# Mutations in a nanobody designed against a clostridial Stage 0 sporulation protein A homolog

The target is a Stage 0 sporulation protein A homolog from Clostridia, possibly a single domain of it.

Target sequence: MLRPGIKILVIEDDPNSARLLHDLLTRQGAIVVCENNGPAAMARIEKENFDLILLDLRLPGQNGFVVAEHLRRHPASANLPIIVISAFADRQNRLRAYEAGADIFLSKPIDVQELLLIIKNQVDRKFFKGSVNWAP

Starting nanobody, numbered sequentially along the chain: QVQLQESGGGLVQPGGSLRLSCAASGSIVSILSVGWYRQTPGNQRELVATITREGNTFYADSLKGRFTISRENAENTVYLQMNSLKPEDTAIYYCKYRIAISEFRAAKYWGQGTQVTVSS

This is the structural model for those sequences.
């Protein structure tokens, strides 16, 4: 189970894949916003706060690596965990994804339990990274 | 066909360590990920650690940094180093290999399980 209220932006152009991810993550307690292109995703980030981004590199009409780079340059998303998902998992594409700013690269097909574990690790790591919390 | 052999379980005192191994044999071409799961009586299997094709590792929060998953590529073997073991870690541990069949399909292979018992 994800912490209730974790907000995830899904950038995926295939409506069936987007709906599957939406239903899966919402069932686990997340708030999910789906966008099918980079410009729409950037507009959403300017309006809302997110905890994590799922980015499918296959976006018609736009280079998914460029979307990742834009996310890293924008102040509202620069420090968000970015999980890239791709069917084309050769070493060159993985390296390009990391160079563009991805934190994690996942090869399709995706395993649900693994995806949930990875999301939890990324959100929890961000929450506790570099911080010392005082008990009151 | 892929067959998995798990080993390294057993009885250990609290605070002790065990190293589980999961060796894969057969025609193994494209591993997507290898995970360790554990199961206590009356509960579903819980994913506790995974290592992806890309080499990234992920752990359940309940482990609190006590376990380390690693991979030896030359032997198609994945390890789970379990340190600072507690009675609540008592379970049957299973490894699972995910192997790509195609762009959209993966085969899943499970080990038969190895018992880890941490006595109080």
């Amino acid at each position: 189970m994800l912490r209730p209220g974790i907000k995830i932006l899904v950038i995926e152009d295939d409506p069936n894949s987007a709906r599957l991810l939406h239903d899966l993550l919402t069932r686990q307690g997340a708030i999910v916003v789906c966008e099918n292109n980079g410009p729409a995703a950037m507009a959403r980030i300017e309006k809302e706060n997110f905890d994590l981004i799922l980015l499918d590199l296959r976006l018609p009409g736009q280079n998914g690596f460029v979307v990742a780079e834009h996310l890293r340059r924008h102040p509202a998303s620069a420090n968000l965990p970015i999980i890239v998902i791709s069917a084309f998992a050769d070493r060159q594409n993985r390296l390009r994804a990391y160079e563009a700013g991805a934190d994690i690269f996942l090869s399709k097909p995706i395993d649900v339990q693994e995806l949930l574990l990875i999301i939890k690790n990324q959100v929890d790591r961000k929450f506790f990274k570099g911080s010392v919390n005082w008990a009151p | 066909q892929v067959q998995l052999q798990e080993s390294g379980g057993g009885l250990v005192q609290p605070g002790g360590s065990l190293r589980l191994s999961c060796a894969a044999s057969g025609s193994i071409v494209s591993i997507l990920s290898v995970g360790w799961y554990r199961q206590t009586p009356g509960n579903q299997r819980e994913l506790v650690a995974t290592i992806t094709r890309e080499g990234n590792t992920f752990y359940a929060d309940s482990l609190k940094g006590r376990f380390t998953i690693s991979r030896e590529n030359a032997e198609n073997t994945v390890y789970l180093q379990m340190n600072s073991l507690k009675p609540e870690d008592t379970a049957i541990y299973y490894c699972k290999y995910r192997i790509a069949i195609s762009e959209f399909r993966a085969a899943k292979y499970w080990g038969q399980g190895t018992q880890v018992t941490v006595s109080s």

All structures and binding effects are computer predictions rather than measurements.

## 1. S33D

Binder Ser33, in CDR1, forms a hydrogen bond with Glu114 on a target helix. Relative to the reference (the best design so far, here the starting nanobody), S33D makes the predicted interaction much weaker. The mutant cannot be placed reliably on the target, probably because aspartate sets a negative charge against Glu114. Ser33 stays.

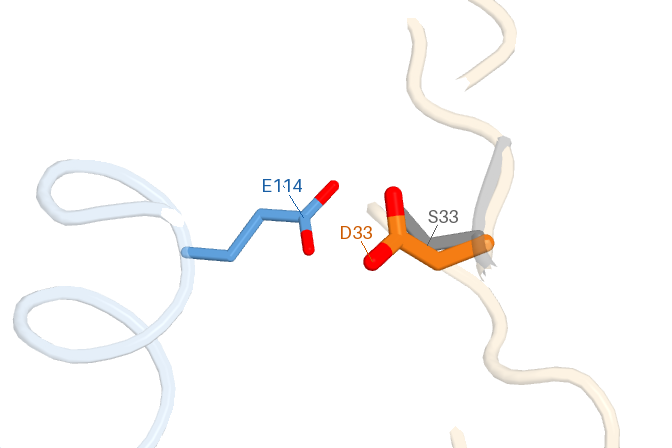
S33D overlaid on the reference pose near Glu114, with the old side chain gray, the new one orange and target residues blue. Here and below, any dashes link polar atoms that lie close in one sampled model; a bond that most other predictions lack is treated as absent in the text.

## 2. E54D

Glu54, in CDR2, lies against target Arg94 and Phe105 and hydrogen-bonds to Ser107. The E54D mutant is predicted to bind more strongly than the reference and replaces it.

Asp54 gives up Phe105 and Ser107 for a salt bridge with Arg94 and a hydrogen bond to Tyr98. The shorter side chain apparently holds its carboxylate where both helix residues can reach it. Binder Asn56 also settles against target Ile104, and binder Arg53 against Arg94, despite their like charges.

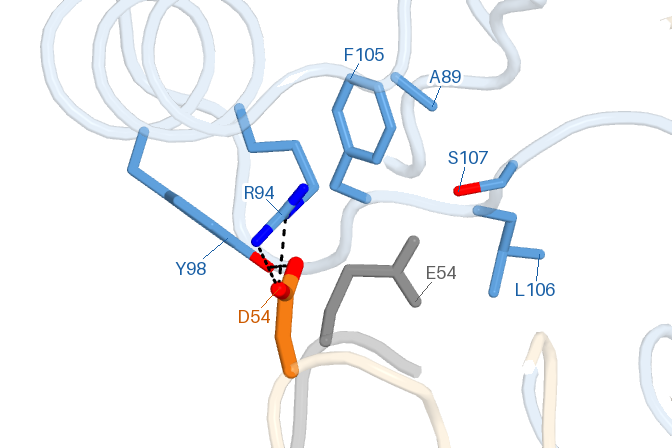
E54D with target residues including Arg94, Tyr98, Phe105 and Ser107.

## 3. S102N+K108E

In CDR3, Ser102 grazes target Pro109, and the binder's Lys108 has no consistent contact. The expected effect of S102N+K108E on affinity is strongly beneficial, and both mutations enter the reference.

Asn102 only brushes the target's Lys108 and Pro109, while the binder's new Glu108 sits near the like-charged target Asp111. These contacts do not explain the gain, and neither mutation can be credited alone.

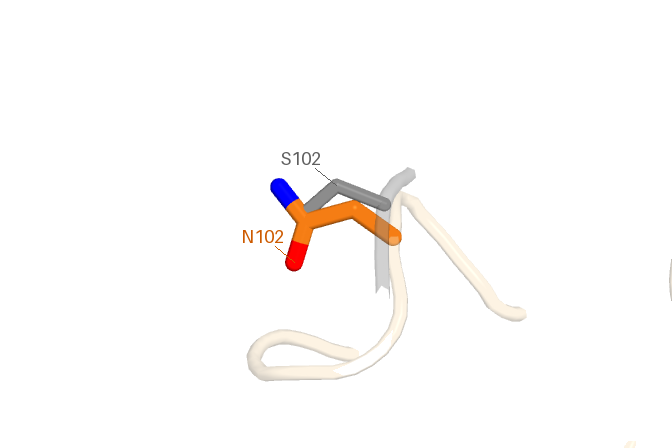
S102N, with no target residue near enough to be drawn.

## 4. T50R

Thr50, in CDR2, hydrogen-bonds to target Glu114. With T50R, the binder is predicted to hold the target far less firmly, so threonine is kept. No dependable binding mode emerges. Arginine complements the charge of Glu114, but it is probably too long for a space that suits a small hydroxyl side chain.

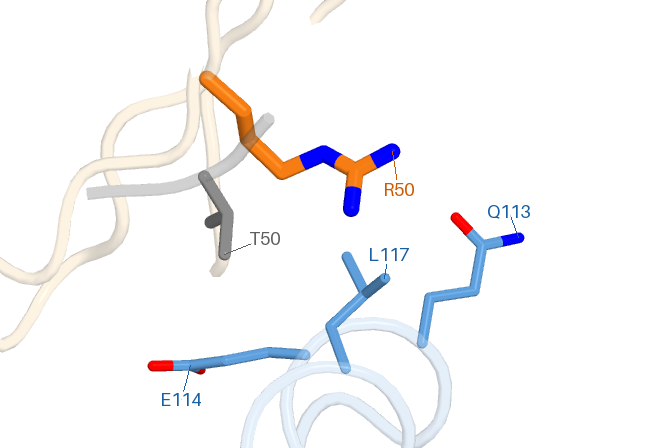
T50R beside target Gln113, Glu114 and Leu117.

## 5. R105K+A106F

CDR3 residues Arg105 and Ala106 each make marginal contact with target Pro109. Relative to the reference, R105K+A106F greatly weakens the predicted interaction, and neither mutation is adopted. The model finds no convincing complex. The phenyl ring may crowd the target loop, or the pair may reshape CDR3, but the two effects cannot be separated.

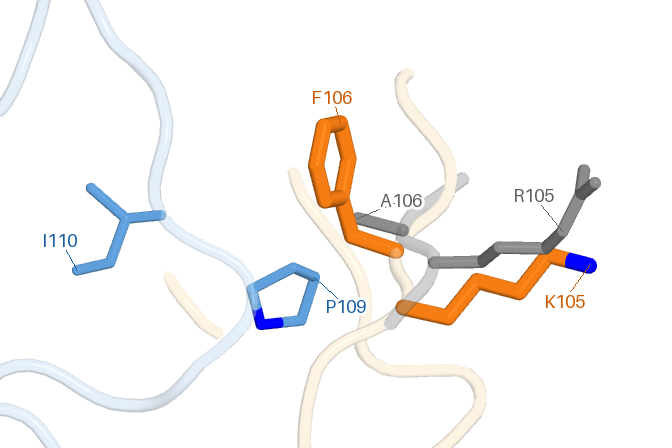
R105K+A106F overlaid on the reference pose, with target Pro109 and Ile110.

## 6. Y59M

Tyr59, in CDR2, hydrogen-bonds through its backbone to target Asn121. In the model, the Y59M mutant seems to bind about as strongly as the reference, which is unchanged.

Met59 keeps the bond, which does not use the side chain, and this likely explains the tolerance. Added contacts from binder Thr50 to Glu114 and from Asn56 to target Tyr98 bring no net gain.

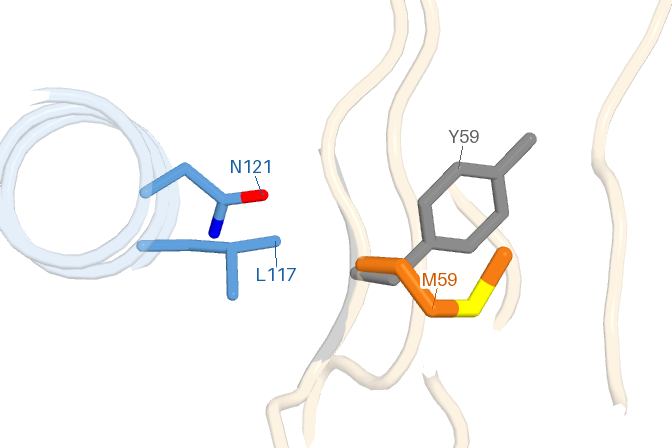
Y59M with target Leu117 and Asn121.

## 7. F58M+A106G

Phe58, in CDR2, rests on a largely hydrophobic target patch formed by Ile104, Leu117, Ile118 and Asn121, while Ala106 skims Pro109. The predicted effect of F58M+A106G on affinity is severely detrimental, and the pair is dropped.

The binder's position becomes uncertain. Flexible methionine may cover the patch less well than a flat ring, and glycine may loosen CDR3, so either mutation could be responsible.

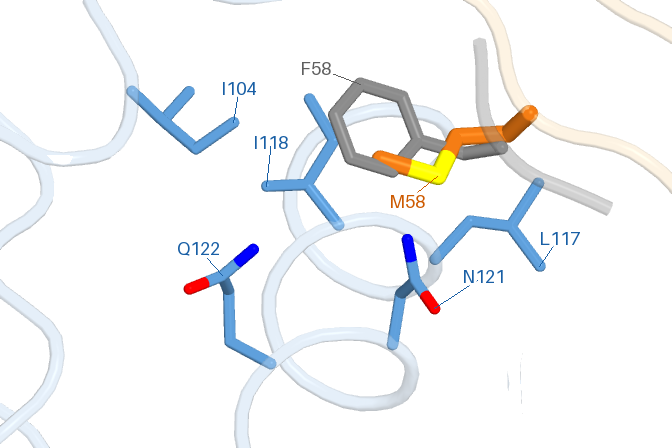
F58M with target Ile104, Leu117, Ile118, Asn121 and Gln122.

## 8. R53K+E103W

Arg53, in CDR2, lies along target Arg94 and hydrogen-bonds to the backbone of Ala89. Binder Glu103, in CDR3, touches target Ala87. With R53K+E103W, the modelled binder holds the target much less firmly, and the reference stands.

No reliable arrangement is found. Lysine keeps the charge but lacks arginine's flat, multiply bonding guanidinium group, and tryptophan adds considerable bulk near Ala87. Their individual costs are unknown.

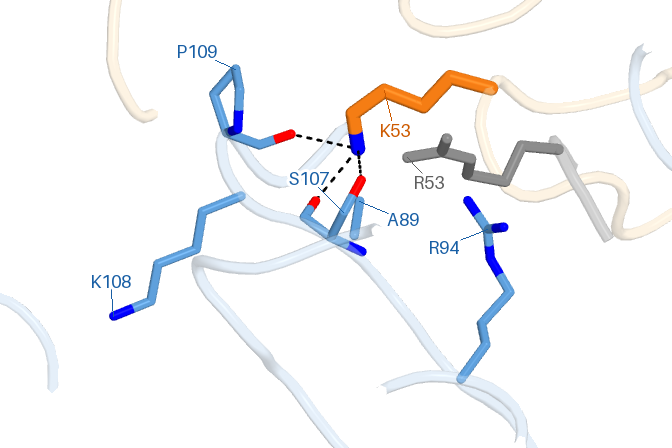
R53K with target residues including Ala89, Arg94 and Ser107.

## 9. R98K

Binder Arg98, in CDR3, hydrogen-bonds to the backbone of target Pro109, leans on Asp111 and forms a salt bridge with Glu114. Relative to the reference, R98K makes the computed interaction far weaker, so arginine remains.

Lys98 keeps the salt bridge and bonds to the backbone at Ser107 and Pro109, but it leaves Asp111 and the binder moves. Binder Leu32, Arg53 and Glu103 lose their contacts with Pro109, Ala89 and Ala87, respectively, while framework residues form new bonds to Asp111 and Gln113. Positive charge alone appears insufficient: arginine's reach and broader head probably help set the binder's orientation.

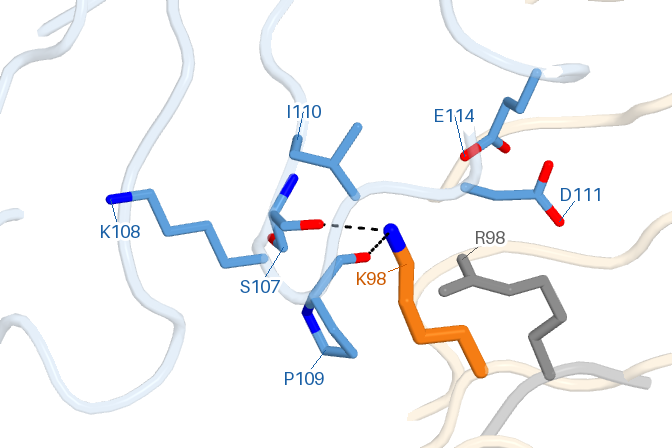
R98K with the target stretch from Ser107 to Asp111, and Glu114.

## 10. G55S+R98K

Gly55, in CDR2, has no persistent target contact, while binder Arg98 engages Pro109, Asp111 and Glu114. The G55S+R98K mutant is predicted to bind much less strongly than the reference and is set aside.

Ser55 also stays clear of the target, and Lys98 makes the same contacts as in the single mutant. The binder again moves, this time also losing the bond from Tyr59 to target Asn121. R98K is probably enough to explain the loss, and G55S does not rescue it.

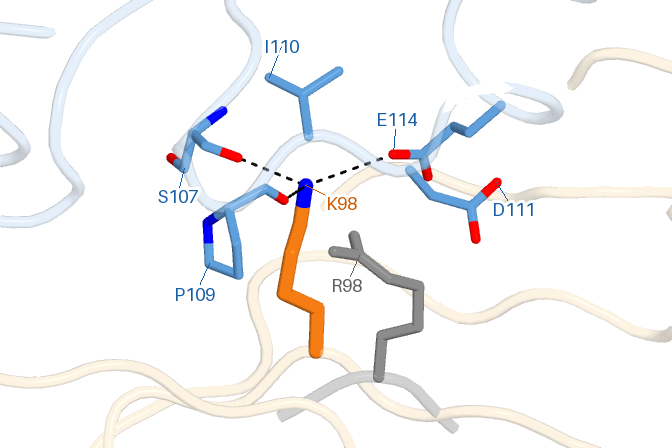
R98K in the double mutant, with target Ser107, Pro109, Ile110, Asp111 and Glu114.

## 11. Y59I

Binder Tyr59 contributes a main-chain hydrogen bond to target Asn121. No appreciable effect on affinity is expected from Y59I, and tyrosine is retained. Ile59 preserves the bond, and binder Thr50 nestles against Glu114. As with methionine, the aromatic ring seems dispensable while the backbone stays in place.

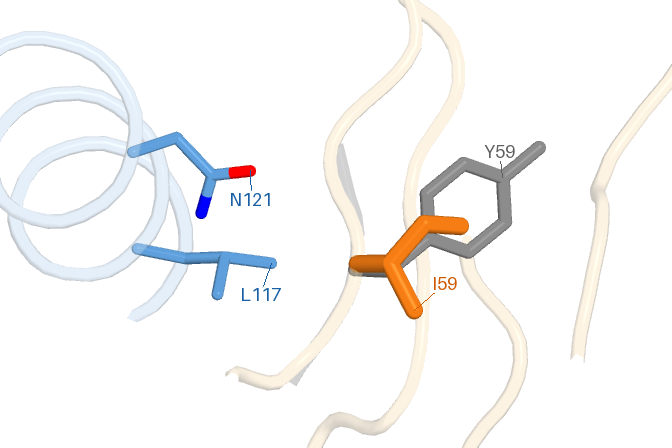
Y59I beside target Leu117 and Asn121.

## 12. N56H

Asn56, in CDR2, sits against Ile104 on a target strand. With N56H, the binder is predicted to hold the target about as firmly, and the reference does not change. His56 keeps that contact and adds a hydrogen bond to target Tyr98. The new bond may do little more than replace bonds to water.

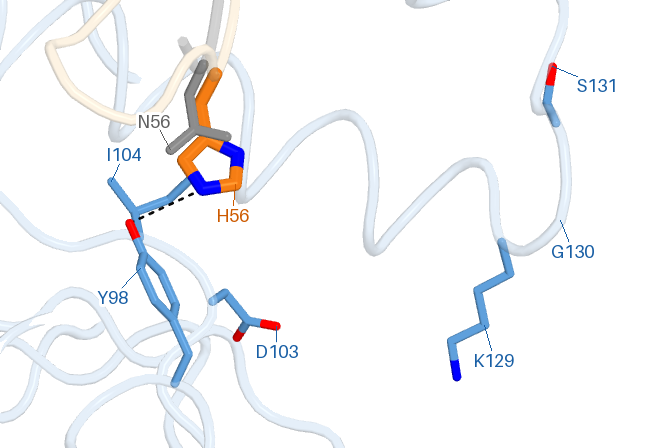
N56H with target residues including Tyr98, Asp103 and Ile104.

## 13. F58M+Y59L

Binder Phe58 covers target Ile104, Leu117, Ile118 and Asn121, and the backbone of Tyr59 bonds to Asn121. Relative to the reference, F58M+Y59L sharply weakens the predicted interaction and is not kept.

Met58 no longer reaches Ile104, Leu59 loses the backbone bond, and binder Arg53 releases Ala89. Because position 59 tolerates methionine and isoleucine, loss of the Phe58 ring is the likelier cause, although leucine is not tested alone.

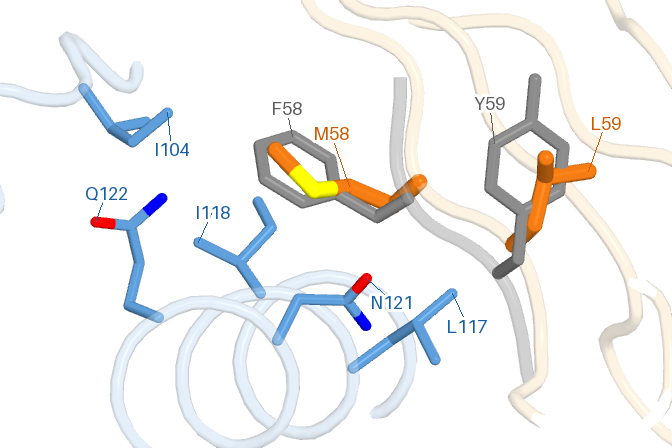
F58M+Y59L with target Ile104, Leu117, Ile118, Asn121 and Gln122.

## 14. L32D

Leu32, in CDR1, makes a nonpolar contact with target Pro109. In the model, the L32D mutant seems to bind more strongly than the reference, and it becomes the new reference.

Asp32 hydrogen-bonds to target Ser107, while binder Ala106 closes in on Pro109 and Thr50 meets Leu117. Binder Arg98 loses its salt bridge with Glu114. The gain plausibly comes from pairing with the polar end of the target strand while another residue covers Pro109.

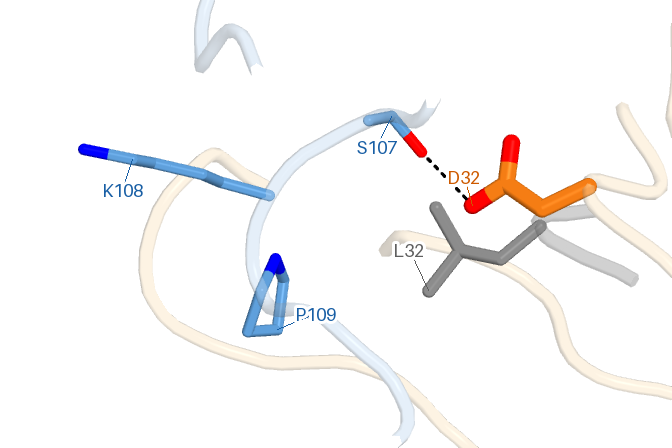
L32D with target Ser107, Lys108 and Pro109.

## 15. R53Q+F58L

Binder Arg53 lies against the like-charged target Arg94, and Phe58 spans the patch from Ile104 to Asn121. The computed effect of R53Q+F58L on affinity is strongly detrimental, and both original residues stay.

Gln53 still touches Arg94, but Leu58, like Met58, misses Ile104. The binder is displaced, breaking the bonds from Asp54 to Arg94 and from Tyr59 to Asn121, and Asp32 pairs with Arg94 instead. This fits a need for the ring at 58, though R53Q may share the cost.

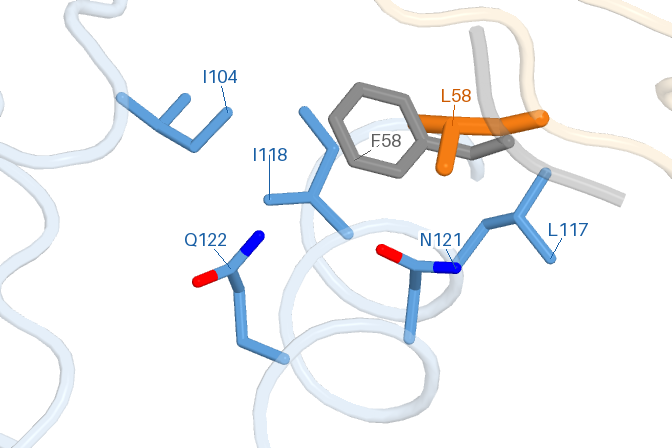
F58L with target Ile104, Leu117, Ile118, Asn121 and Gln122.

## 16. N56D

Binder Asn56 touches target Ile104. With N56D, the binder is expected to hold the target about as firmly, so asparagine stays. Aspartate has nearly the same shape and keeps the contact. Taken with N56H, this suggests that the site accepts varied polar side chains.

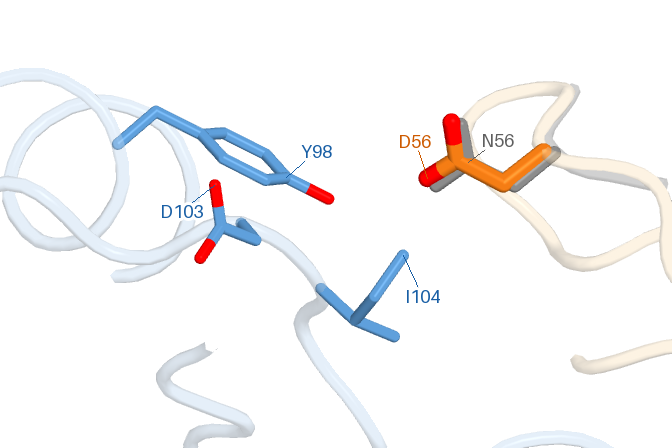
N56D with target Tyr98, Asp103 and Ile104.

## 17. R105P

Binder Arg105 has only a glancing contact with target Pro109. Relative to the reference, R105P makes the predicted interaction much weaker and is discarded.

Pro105 has no consistent target contact, and losses spread along CDR3: Glu103 leaves Ala87, Ala106 leaves Pro109, and Arg98 loses a salt bridge it makes with Asp111 in the current reference. Proline's restricted backbone probably distorts the loop that presents these residues.

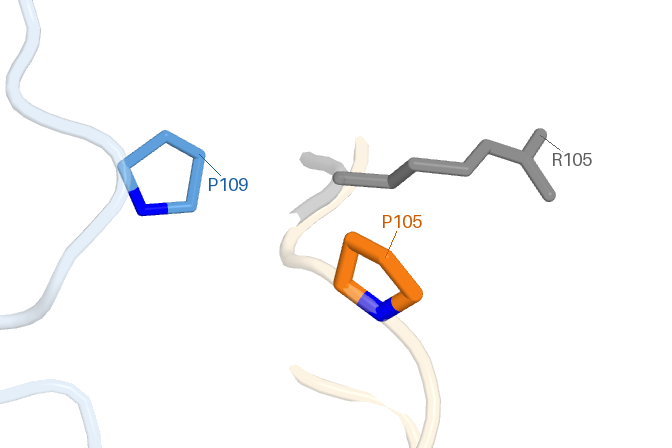
R105P with target Pro109.

## 18. S33L+R53W

Binder Ser33 hydrogen-bonds to target Glu114, and Arg53 flanks Arg94. The S33L+R53W mutant is predicted to bind far less strongly than the reference, which is retained.

Leu33 touches Glu114 but cannot hydrogen-bond through its side chain, while Trp53 spreads over target Arg94, Leu95 and Tyr98. The binder reorients, Thr50 loses its bond to Glu114, and Asp54 loses its salt bridge with Arg94. The added nonpolar contact apparently does not repay the lost polar bonds, though neither mutation is isolated.

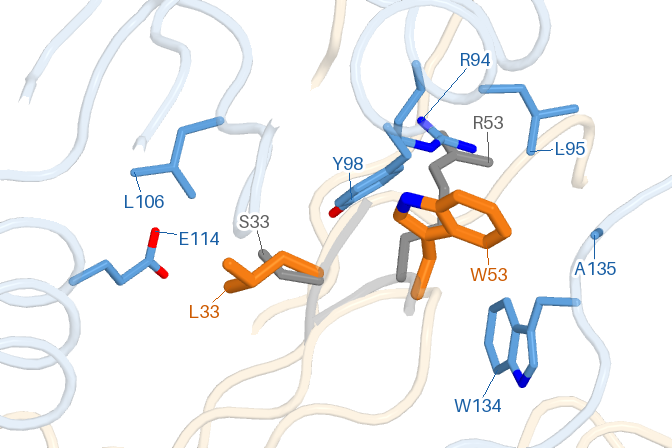
S33L+R53W with the previous binder overlaid on the new pose, and target residues including Arg94, Leu95, Tyr98 and Glu114.

## Final design

The best design carries L32D+E54D+S102N+K108E. It has a confidently modelled interface and is predicted to bind much more strongly than the starting nanobody.

Final sequence: QVQLQESGGGLVQPGGSLRLSCAASGSIVSIDSVGWYRQTPGNQRELVATITRDGNTFYADSLKGRFTISRENAENTVYLQMNSLKPEDTAIYYCKYRIAINEFRAAEYWGQGTQVTVSS

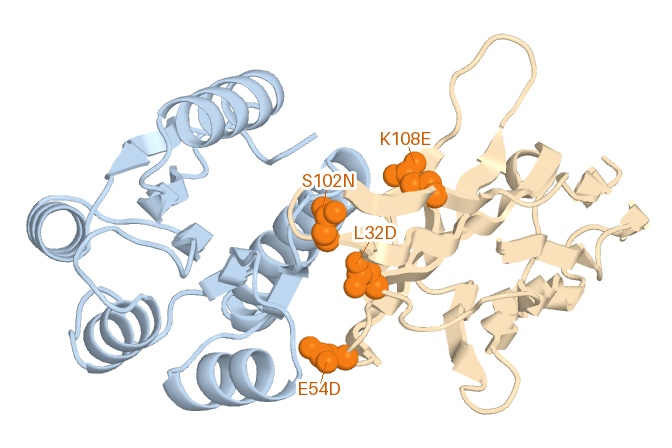
The final complex, with the target pale blue, the binder pale orange and side chains that differ from the start as orange spheres.

## What the predictions favor

The predictions favor a hydrophobic anchor surrounded by well-fitted polar contacts. Binder Phe58 covers target Ile104, Leu117, Ile118 and Asn121, with framework Leu47 also against Leu117. Every mutant that replaces the ring fares much worse, although each carries a second mutation.

Target Glu114 is best met by small hydroxyl side chains, Ser33 and Thr50. Short acids suit two other sites: Asp54 for target Arg94 and Tyr98, and Asp32 for Ser107. The target loop from Pro109 to Asp111 favors arginine over lysine at binder position 98, with binder Lys96 also pairing with Asp111. Framework Asp61 adds a salt bridge to target Lys120. Asn102 and Glu108 help as a pair, for reasons the contacts leave open.

Binder position 56 tolerates histidine or aspartate, and position 59 tolerates methionine or isoleucine, which preserve its backbone bond to Asn121. The predictions argue against an acid at 33, a long side chain at 50 and proline at 105. Arg53 and Ala106 are also safer left alone, though the evidence comes only from double mutants. New contacts offer little when they come with a displaced binder and the loss of established bonds.